# A minibinder against a Pelagibius cytoskeletal protein

The target is a polymer-forming cytoskeletal protein from Pelagibius. The site lies along a run of its β-strands and the neighbouring loops, and the binder is an 88-residue minibinder.

Target sequence: MAKTFQPRRPVSAVDTALGVRPGAGVLGLAKSEPASQAAEARPEGTLIVGKGIFVKGEIESCLTLVVEGRVEASLAADDLKVRKDGVFGGNAVVETASIAGEFEGDLTVRGLLTIEAGGRVKGTIRYSEIVIQSGGQIRGDVGLIPALVADEDVA

Starting binder sequence: SEFEIDMEINGERLYLYLIFRDDKLYLYFSYGDRRFKFVLEVDEGQRGFLQFYFPKGLYVEIYIDRKGDRLFLEIYINDRYFYEALDN

This is the structural model for those sequences.
């Protein structure tokens, strides 16, 4: 009678749990996900590294990276979001960044860098514009992106 | 041990390859011209996840739950579901 259980995941997850599949003894049926807002649009090409995961490697061709866990990587992306409790270490070249957790390493932000309340950024940091909210911290070799002068007079 | 998915979504090849060994999950994921190579660590008793959202309606979600020397994976690719256990 309860209408109830509307999974936040695709329906096939429920079908698999009810269908008999090889791999008897596999149990994952009753997981509930806090979570994703169903109607919220995400930027195209978003990768989310969730809590409980430490990722090490390279991240290419990513439009948006959202870090809720821990990442040590070389990153090329359009947008980097380090959420509260998230940690990013390594090298990142992005168009925009918003840091509510921790960043350590080399950060180049071609556009706006926002350090949110509680955000901690340390290392070699370059940006075009910066906003530091109350309680945000930045430390190290910090400055504007050196101008890359295109040859505007090229014939 | 290892697990792979090779399929076509929206006219593009989707390839996912996972190896669990030496307490690490090695993940290779490609879709069209996008490629992701990761080494992942997941502490026992914690769950983690990766989510990939792409234009034109591809959604991939991977839940990771480690219990001892086994790593349990729930993988959603749009309306398809895979559940696997990998041994260390």
């Amino acid at each position: 009678m309860a209408k109830t259980f509307q999974p936040r995941r695709p329906v096939s997850a429920v079908d698999t749990a009810l269908g008999v599949r090889p791999g008897a003894g596999v149990l994952g049926l009753a997981k509930s996900e806090p979570a994703s807002q169903a109607a919220e649009a995400r930027p195209e090409g978003t990768l989310i590294v969730g809590k409980g995961i430490f990722v090490k490697g390279e991240i290419e061709s990513c439009l948006t990276l959202v870090v809720e866990g821990r990442v040590e990587a070389s990153l090329a992306a359009d947008d980097l979001k380090v959420r509260k409790d998230g940690v990013f270490g390594g090298n990142a070249v992005v168009e925009t960044a918003s840091i509510a957790g921790e960043f350590e390493g080399d950060l180049t932000v071609r556009g706006l860098l926002t350090i949110e309340a509680g955000g901690r950024v340390k290392g070699t940091i370059r940006y075009s514009e910066i906003v530091i909210q109350s309680g945000g911290q930045i430390r190290g070799d910090v400055g504007l992106i050196p101008a890359l002068v295109a040859d505007e007079d090229v014939a | 041990s290892e697990f792979e998915i090779d399929m076509e979504i929206n006219g593009e090849r989707l390839y996912l390859y996972l190896i669990f060994r030496d307490d690490k999950l090695y993940l290779y994921f490609s879709y069209g011209d996008r490629r992701f190579k990761f080494v992942l660590e997941v502490d026992e008793g914690q769950r983690g996840f990766l989510q990939f959202y792409f234009p034109k309606g591809l959604y991939v979600e991977i839940y990771i739950d480690r219990k001892g020397d086994r790593l349990f994976l729930e993988i959603y690719i749009n309306d398809r579901y895979f559940y696997e256990a990998l041994d260390n």

Target residues are identified as such throughout; all others belong to the binder. In the starting design, binder strand 4 makes backbone hydrogen bonds with target F54 and K56, and strand 5 with target G45, T46 and G50. From these strands, F38, L40, L50 and F52 cover a hydrophobic patch formed by target L47, V49, I53, V55 and I59.

All structures and rankings here are computational predictions, with no laboratory measurement behind them.

## Strand 5 and its surroundings

The first mutant, R47->F, replaces an arginine that only grazes target K51 and G52. It ranks lower than the starting design. No reliable pose emerges, and the arginine's faint contacts do not explain the loss.

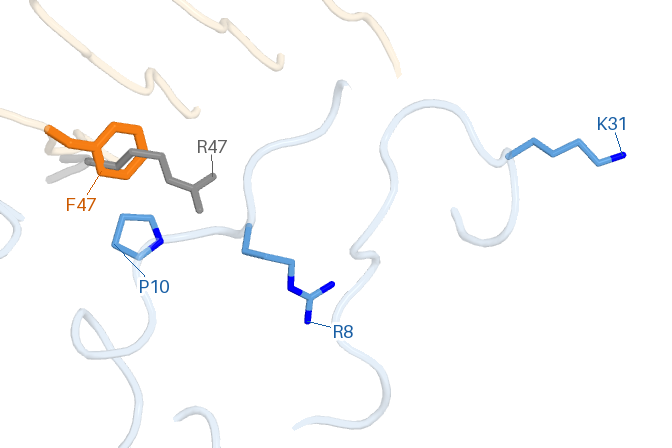
R47->F, with the old side chain in gray, the new one in orange, and target R8, P10 and K31 in blue. Each close-up shows one of several predicted models, with close polar atoms joined by dashes; the description keeps to bonds found in a majority of the models.

F72->Y adds a hydroxyl to a strand 7 ring that has no lasting contact with the target. The ranking is essentially unchanged, so the starting design remains the running best. The tyrosine also stays out of steady contact, although the binder shifts and I64 meets target I53.

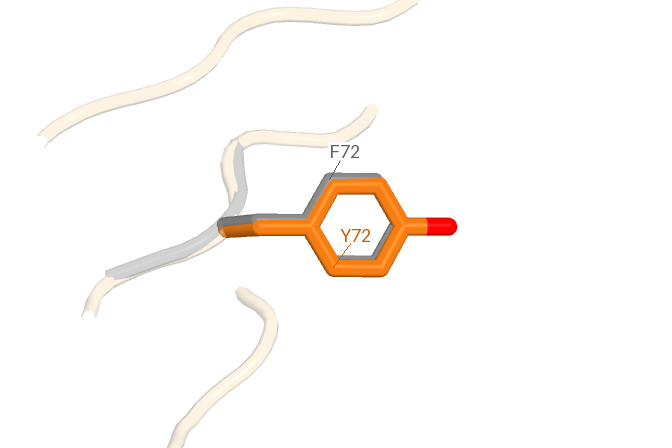
F72->Y, with the old binder superimposed on the new pose and no target residue near enough to draw.

In F49->R, the outgoing phenylalanine rests on target I48 and G50 and shares a backbone hydrogen bond with the latter. This mutant ranks about level and is not kept. In a shifted pose, the arginine preserves the backbone bond and forms a salt bridge with target E68, which may offset the lost packing.

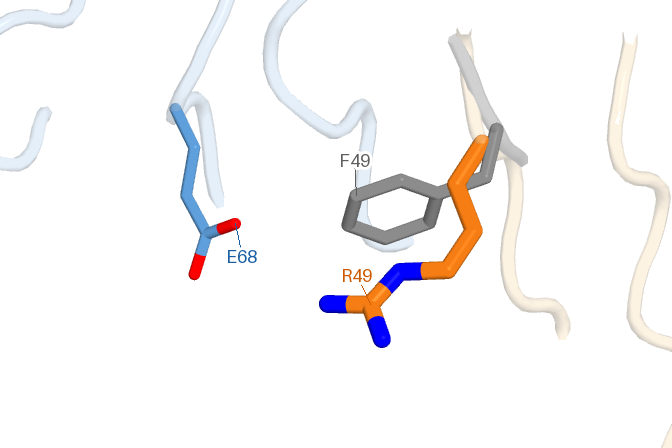
F49->R and target E68, with the old binder superimposed on the new pose.

Q51->I alters a residue that lies against target I48 and pairs with its backbone. The mutant ranks higher and becomes the running best. Isoleucine keeps both interactions; as the pose adjusts, F36 reaches target S61 and Y53 trades target R42 for target P43. A β-branched, hydrophobic side chain probably suits both the strand and its nonpolar neighbour better than glutamine does.

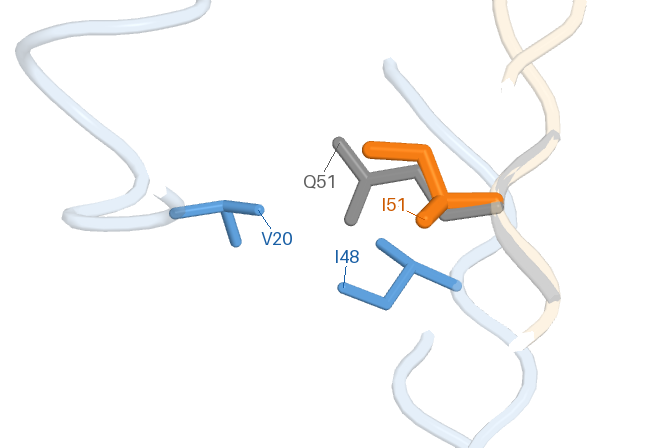
Q51->I beside target V20 and I48, with the old binder overlaid on the new pose.

L50->F enlarges the leucine that sits on target V49 and I53. It ranks lower than the running best. The binder can no longer be placed with confidence, perhaps because a rigid ring fits poorly in the leucine's space.

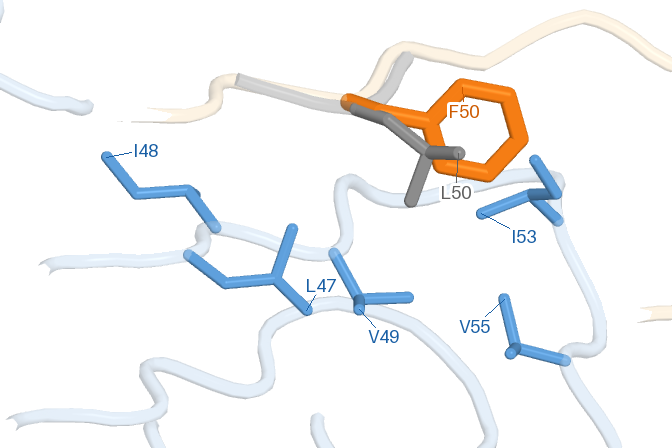
L50->F, overlaid on the earlier design's pose, with target L47, I48, V49, I53 and V55.

R47->E reverses the charge of a residue that now brushes only target K51. A lower ranking follows, with no dependable pose. Glutamate might be expected to complement the nearby lysine, but the prediction shows no such benefit.

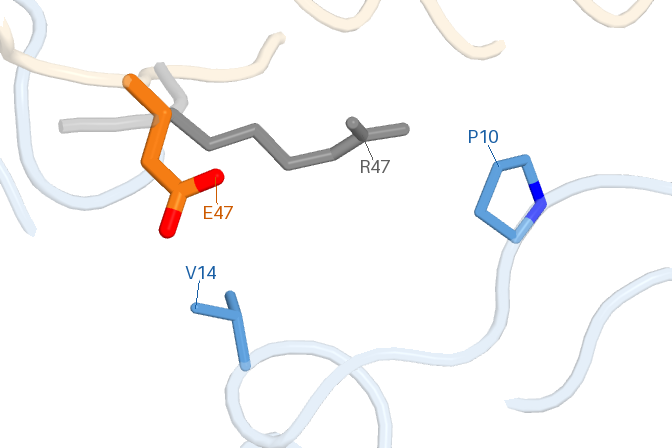
R47->E, overlaid on the earlier design's pose, with target P10 and V14.

## Strand 4 and the hydrophobic patch

R34->K shortens a positive side chain that leans on target S61. This mutant ranks higher, and K34 joins I51 in the running best. The lysine only skims target S61, the pose moves, and F49 loses its packing against target I48. These contacts offer no clear reason for the gain.

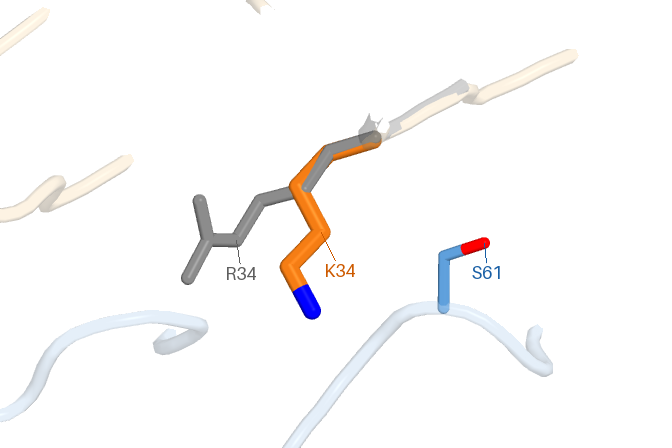
R34->K and target S61, with the old binder superimposed on the new pose.

V39->N replaces a valine whose backbone hydrogen bonds to that of target K56. The result ranks lower. The bond survives a shift in pose, so the cost may lie in asparagine's weaker preference for β-strands.

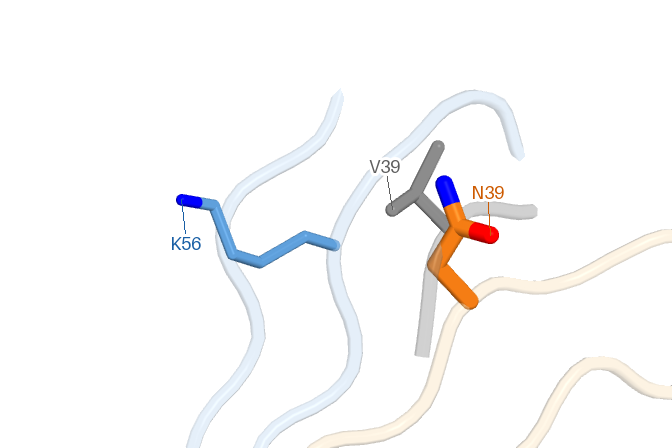
V39->N next to target K56.

The adjacent L40 lies on target I53 and V55, and L40->W gives it a double ring. The mutant ranks far lower. Its placement is uncertain, and tryptophan is plausibly too bulky for this part of the patch.

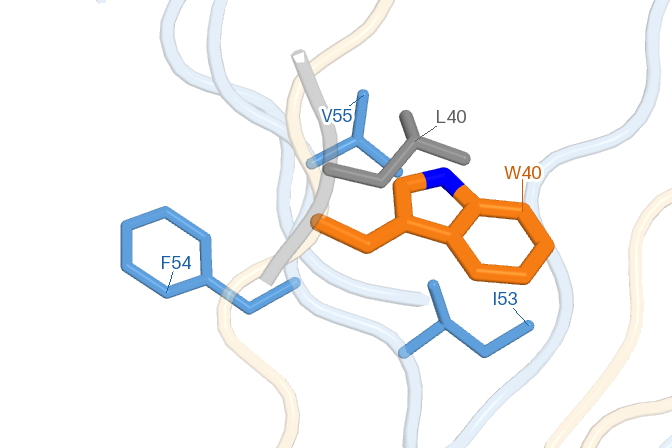
L40->W with target I53, F54 and V55.

L40->F puts a smaller aromatic group in place of the same leucine on target I53 and V55. It too ranks far lower and yields no reliable pose. Together with the result at position 50, this suggests that the patch selects for shape as well as hydrophobicity.

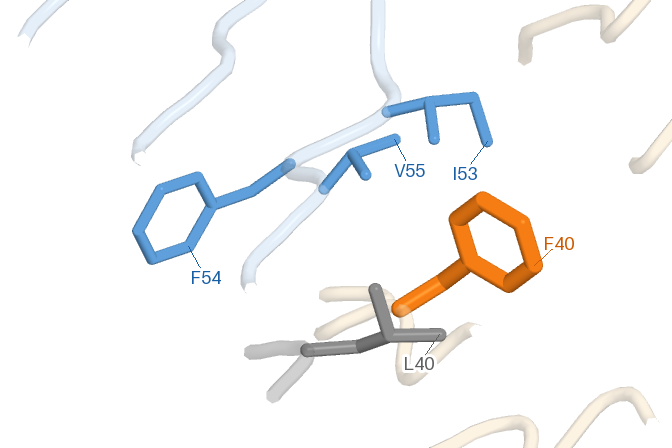
L40->F with target I53, F54 and V55.

## The flanks of the patch and the outer strands

R47->E is now made in the design carrying K34, where the arginine lightly touches target K51 and G52. Here it ranks far lower, again without a trustworthy pose. Since both phenylalanine and glutamate fare poorly, arginine may contribute through overall charge or the binder's own fold.

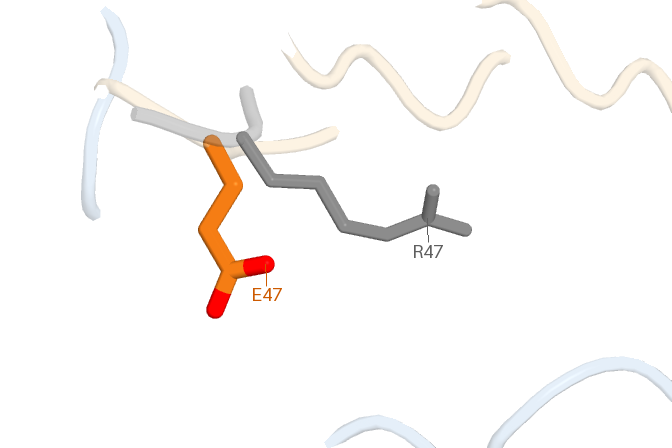
R47->E, with no target residue close enough to draw.

On strand 6, E61->D shortens an acidic side chain in marginal contact with target R8. It ranks higher and is carried forward. In the shifted pose the aspartate merely grazes target A35, which is too little to account for the improvement.

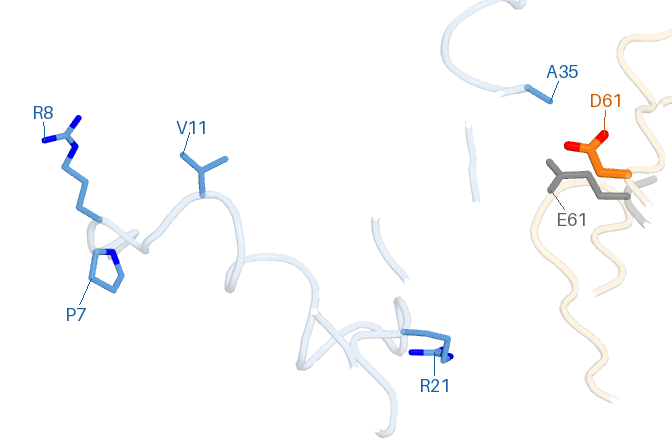
E61->D with target P7, R8, V11, R21 and A35.

Y53->F removes the hydroxyl from a tyrosine that contacts target R42, T46 and I48 and pairs with the backbone of target G45 and T46. This mutant ranks far lower. The pose shifts, and phenylalanine retains all of these interactions except the contact with target R42. The hydroxyl may help seat the ring at this polar edge, although no hydrogen bond from it to the target is seen.

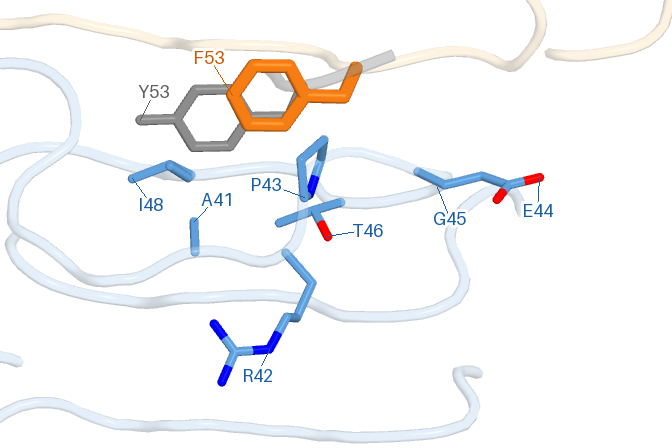
Y53->F with target A41 through T46 and target I48.

F72->Y is next made in the current running best, where F72 still lacks a steady partner on the target. This time it ranks far lower. The binder moves and the tyrosine gains no stable contact, leaving the drop unexplained. A replacement that is neutral in one design can thus be costly in a close relative.

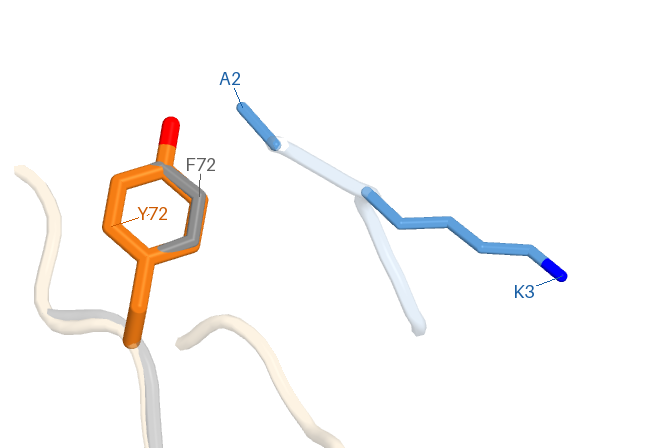
F72->Y with target A2 and K3, the old binder overlaid on the new pose.

Y81->L replaces a strand 8 tyrosine that touches target A13 in the starting design but by now has no persistent contact. The mutant ranks far higher and becomes the running best. Leucine settles against target Q6, while a change of pose brings F36 onto target L47 and Y63 onto target R9. The smaller side chain may let the target's N-terminal segment lie more closely against the binder.

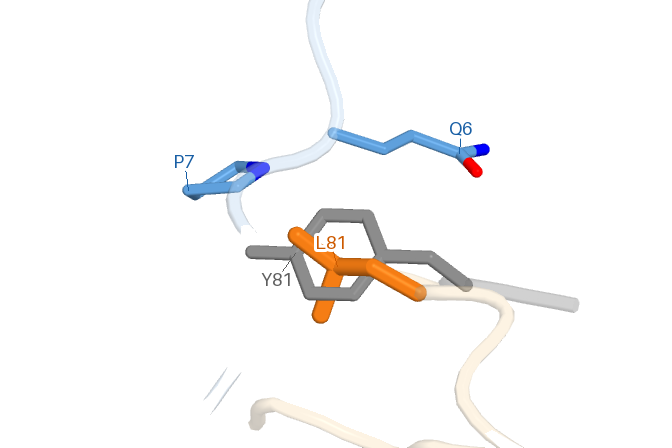
Y81->L with target Q6 and P7, the old binder superimposed on the new pose.

V39->M changes the valine paired with the backbone of target K56. The ranking hardly moves, and valine stays. Methionine keeps the bond and adds packing against that lysine, which may compensate for the loss of β-branching in a way asparagine does not.

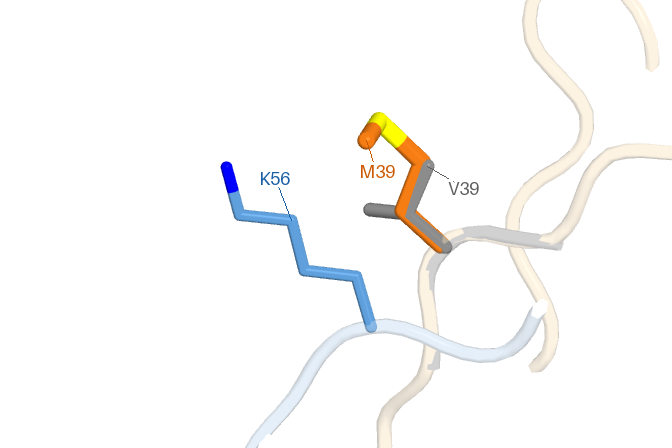
V39->M beside target K56, with the old binder overlaid on the new pose.

D65->F exchanges a strand 6 aspartate, which has no steady target contact, for an aromatic residue. It ranks about the same and is not retained. The ring finds no lasting partner either, consistent with a position outside the interface, though the pose shifts and Y63 loses its packing against target R9.

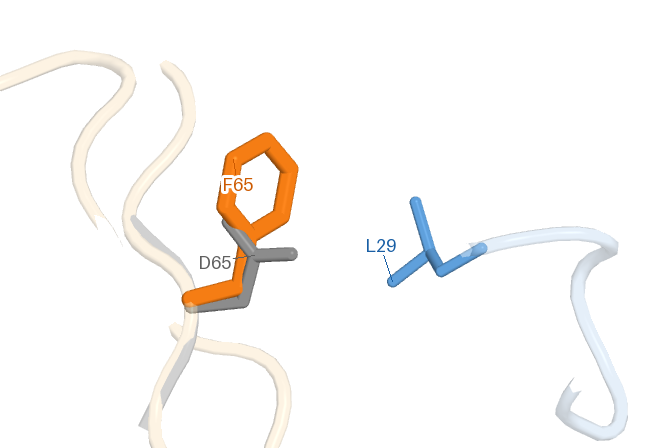
D65->F and target L29, with the old binder superimposed on the new pose.

## The interface as a whole

The best design overall carries R34->K/Q51->I/E61->D/Y81->L. It ranks far higher than the starting design, and its interface is predicted with confidence.

Final binder sequence: SEFEIDMEINGERLYLYLIFRDDKLYLYFSYGDKRFKFVLEVDEGQRGFLIFYFPKGLYVDIYIDRKGDRLFLEIYINDRLFYEALDN

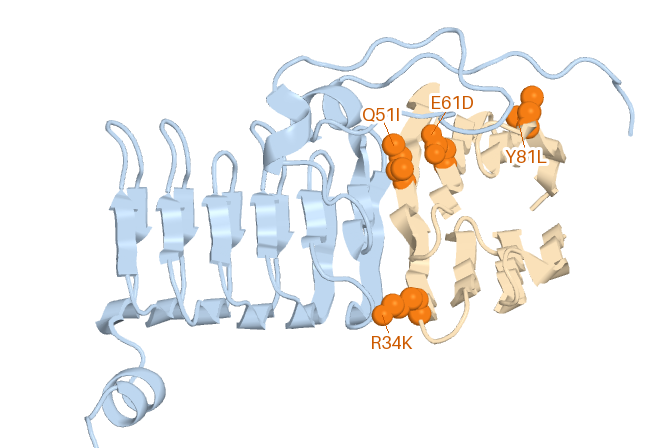
The final complex, with the target in pale blue, the binder in pale orange, and the side chains that differ from the start as orange spheres.

The predictions favor a binder that pairs two strands with the target's backbone, through positions 39 and 41 on one and 49, 51 and 53 on the other. Between them, F36, F38, L40, L50 and F52 cover the hydrophobic patch, with leucine preferred to the aromatic residues tried at 40 and 50. Around this core they favor isoleucine at 51, tyrosine at 53, lysine at 34, arginine at 47, and valine or methionine at 39. Position 49 accepts either phenylalanine or arginine.

They also favor engaging the target's N-terminal segment. In the final design L81 meets target Q6, while D61, Y63 and Y76 gather around target R9, with a salt bridge from the aspartate and a hydrogen bond from Y63. The choices to avoid, on these predictions, are aromatic bulk at 40 or 50, asparagine at 39, phenylalanine at 53, phenylalanine or glutamate at 47, and tyrosine at 72.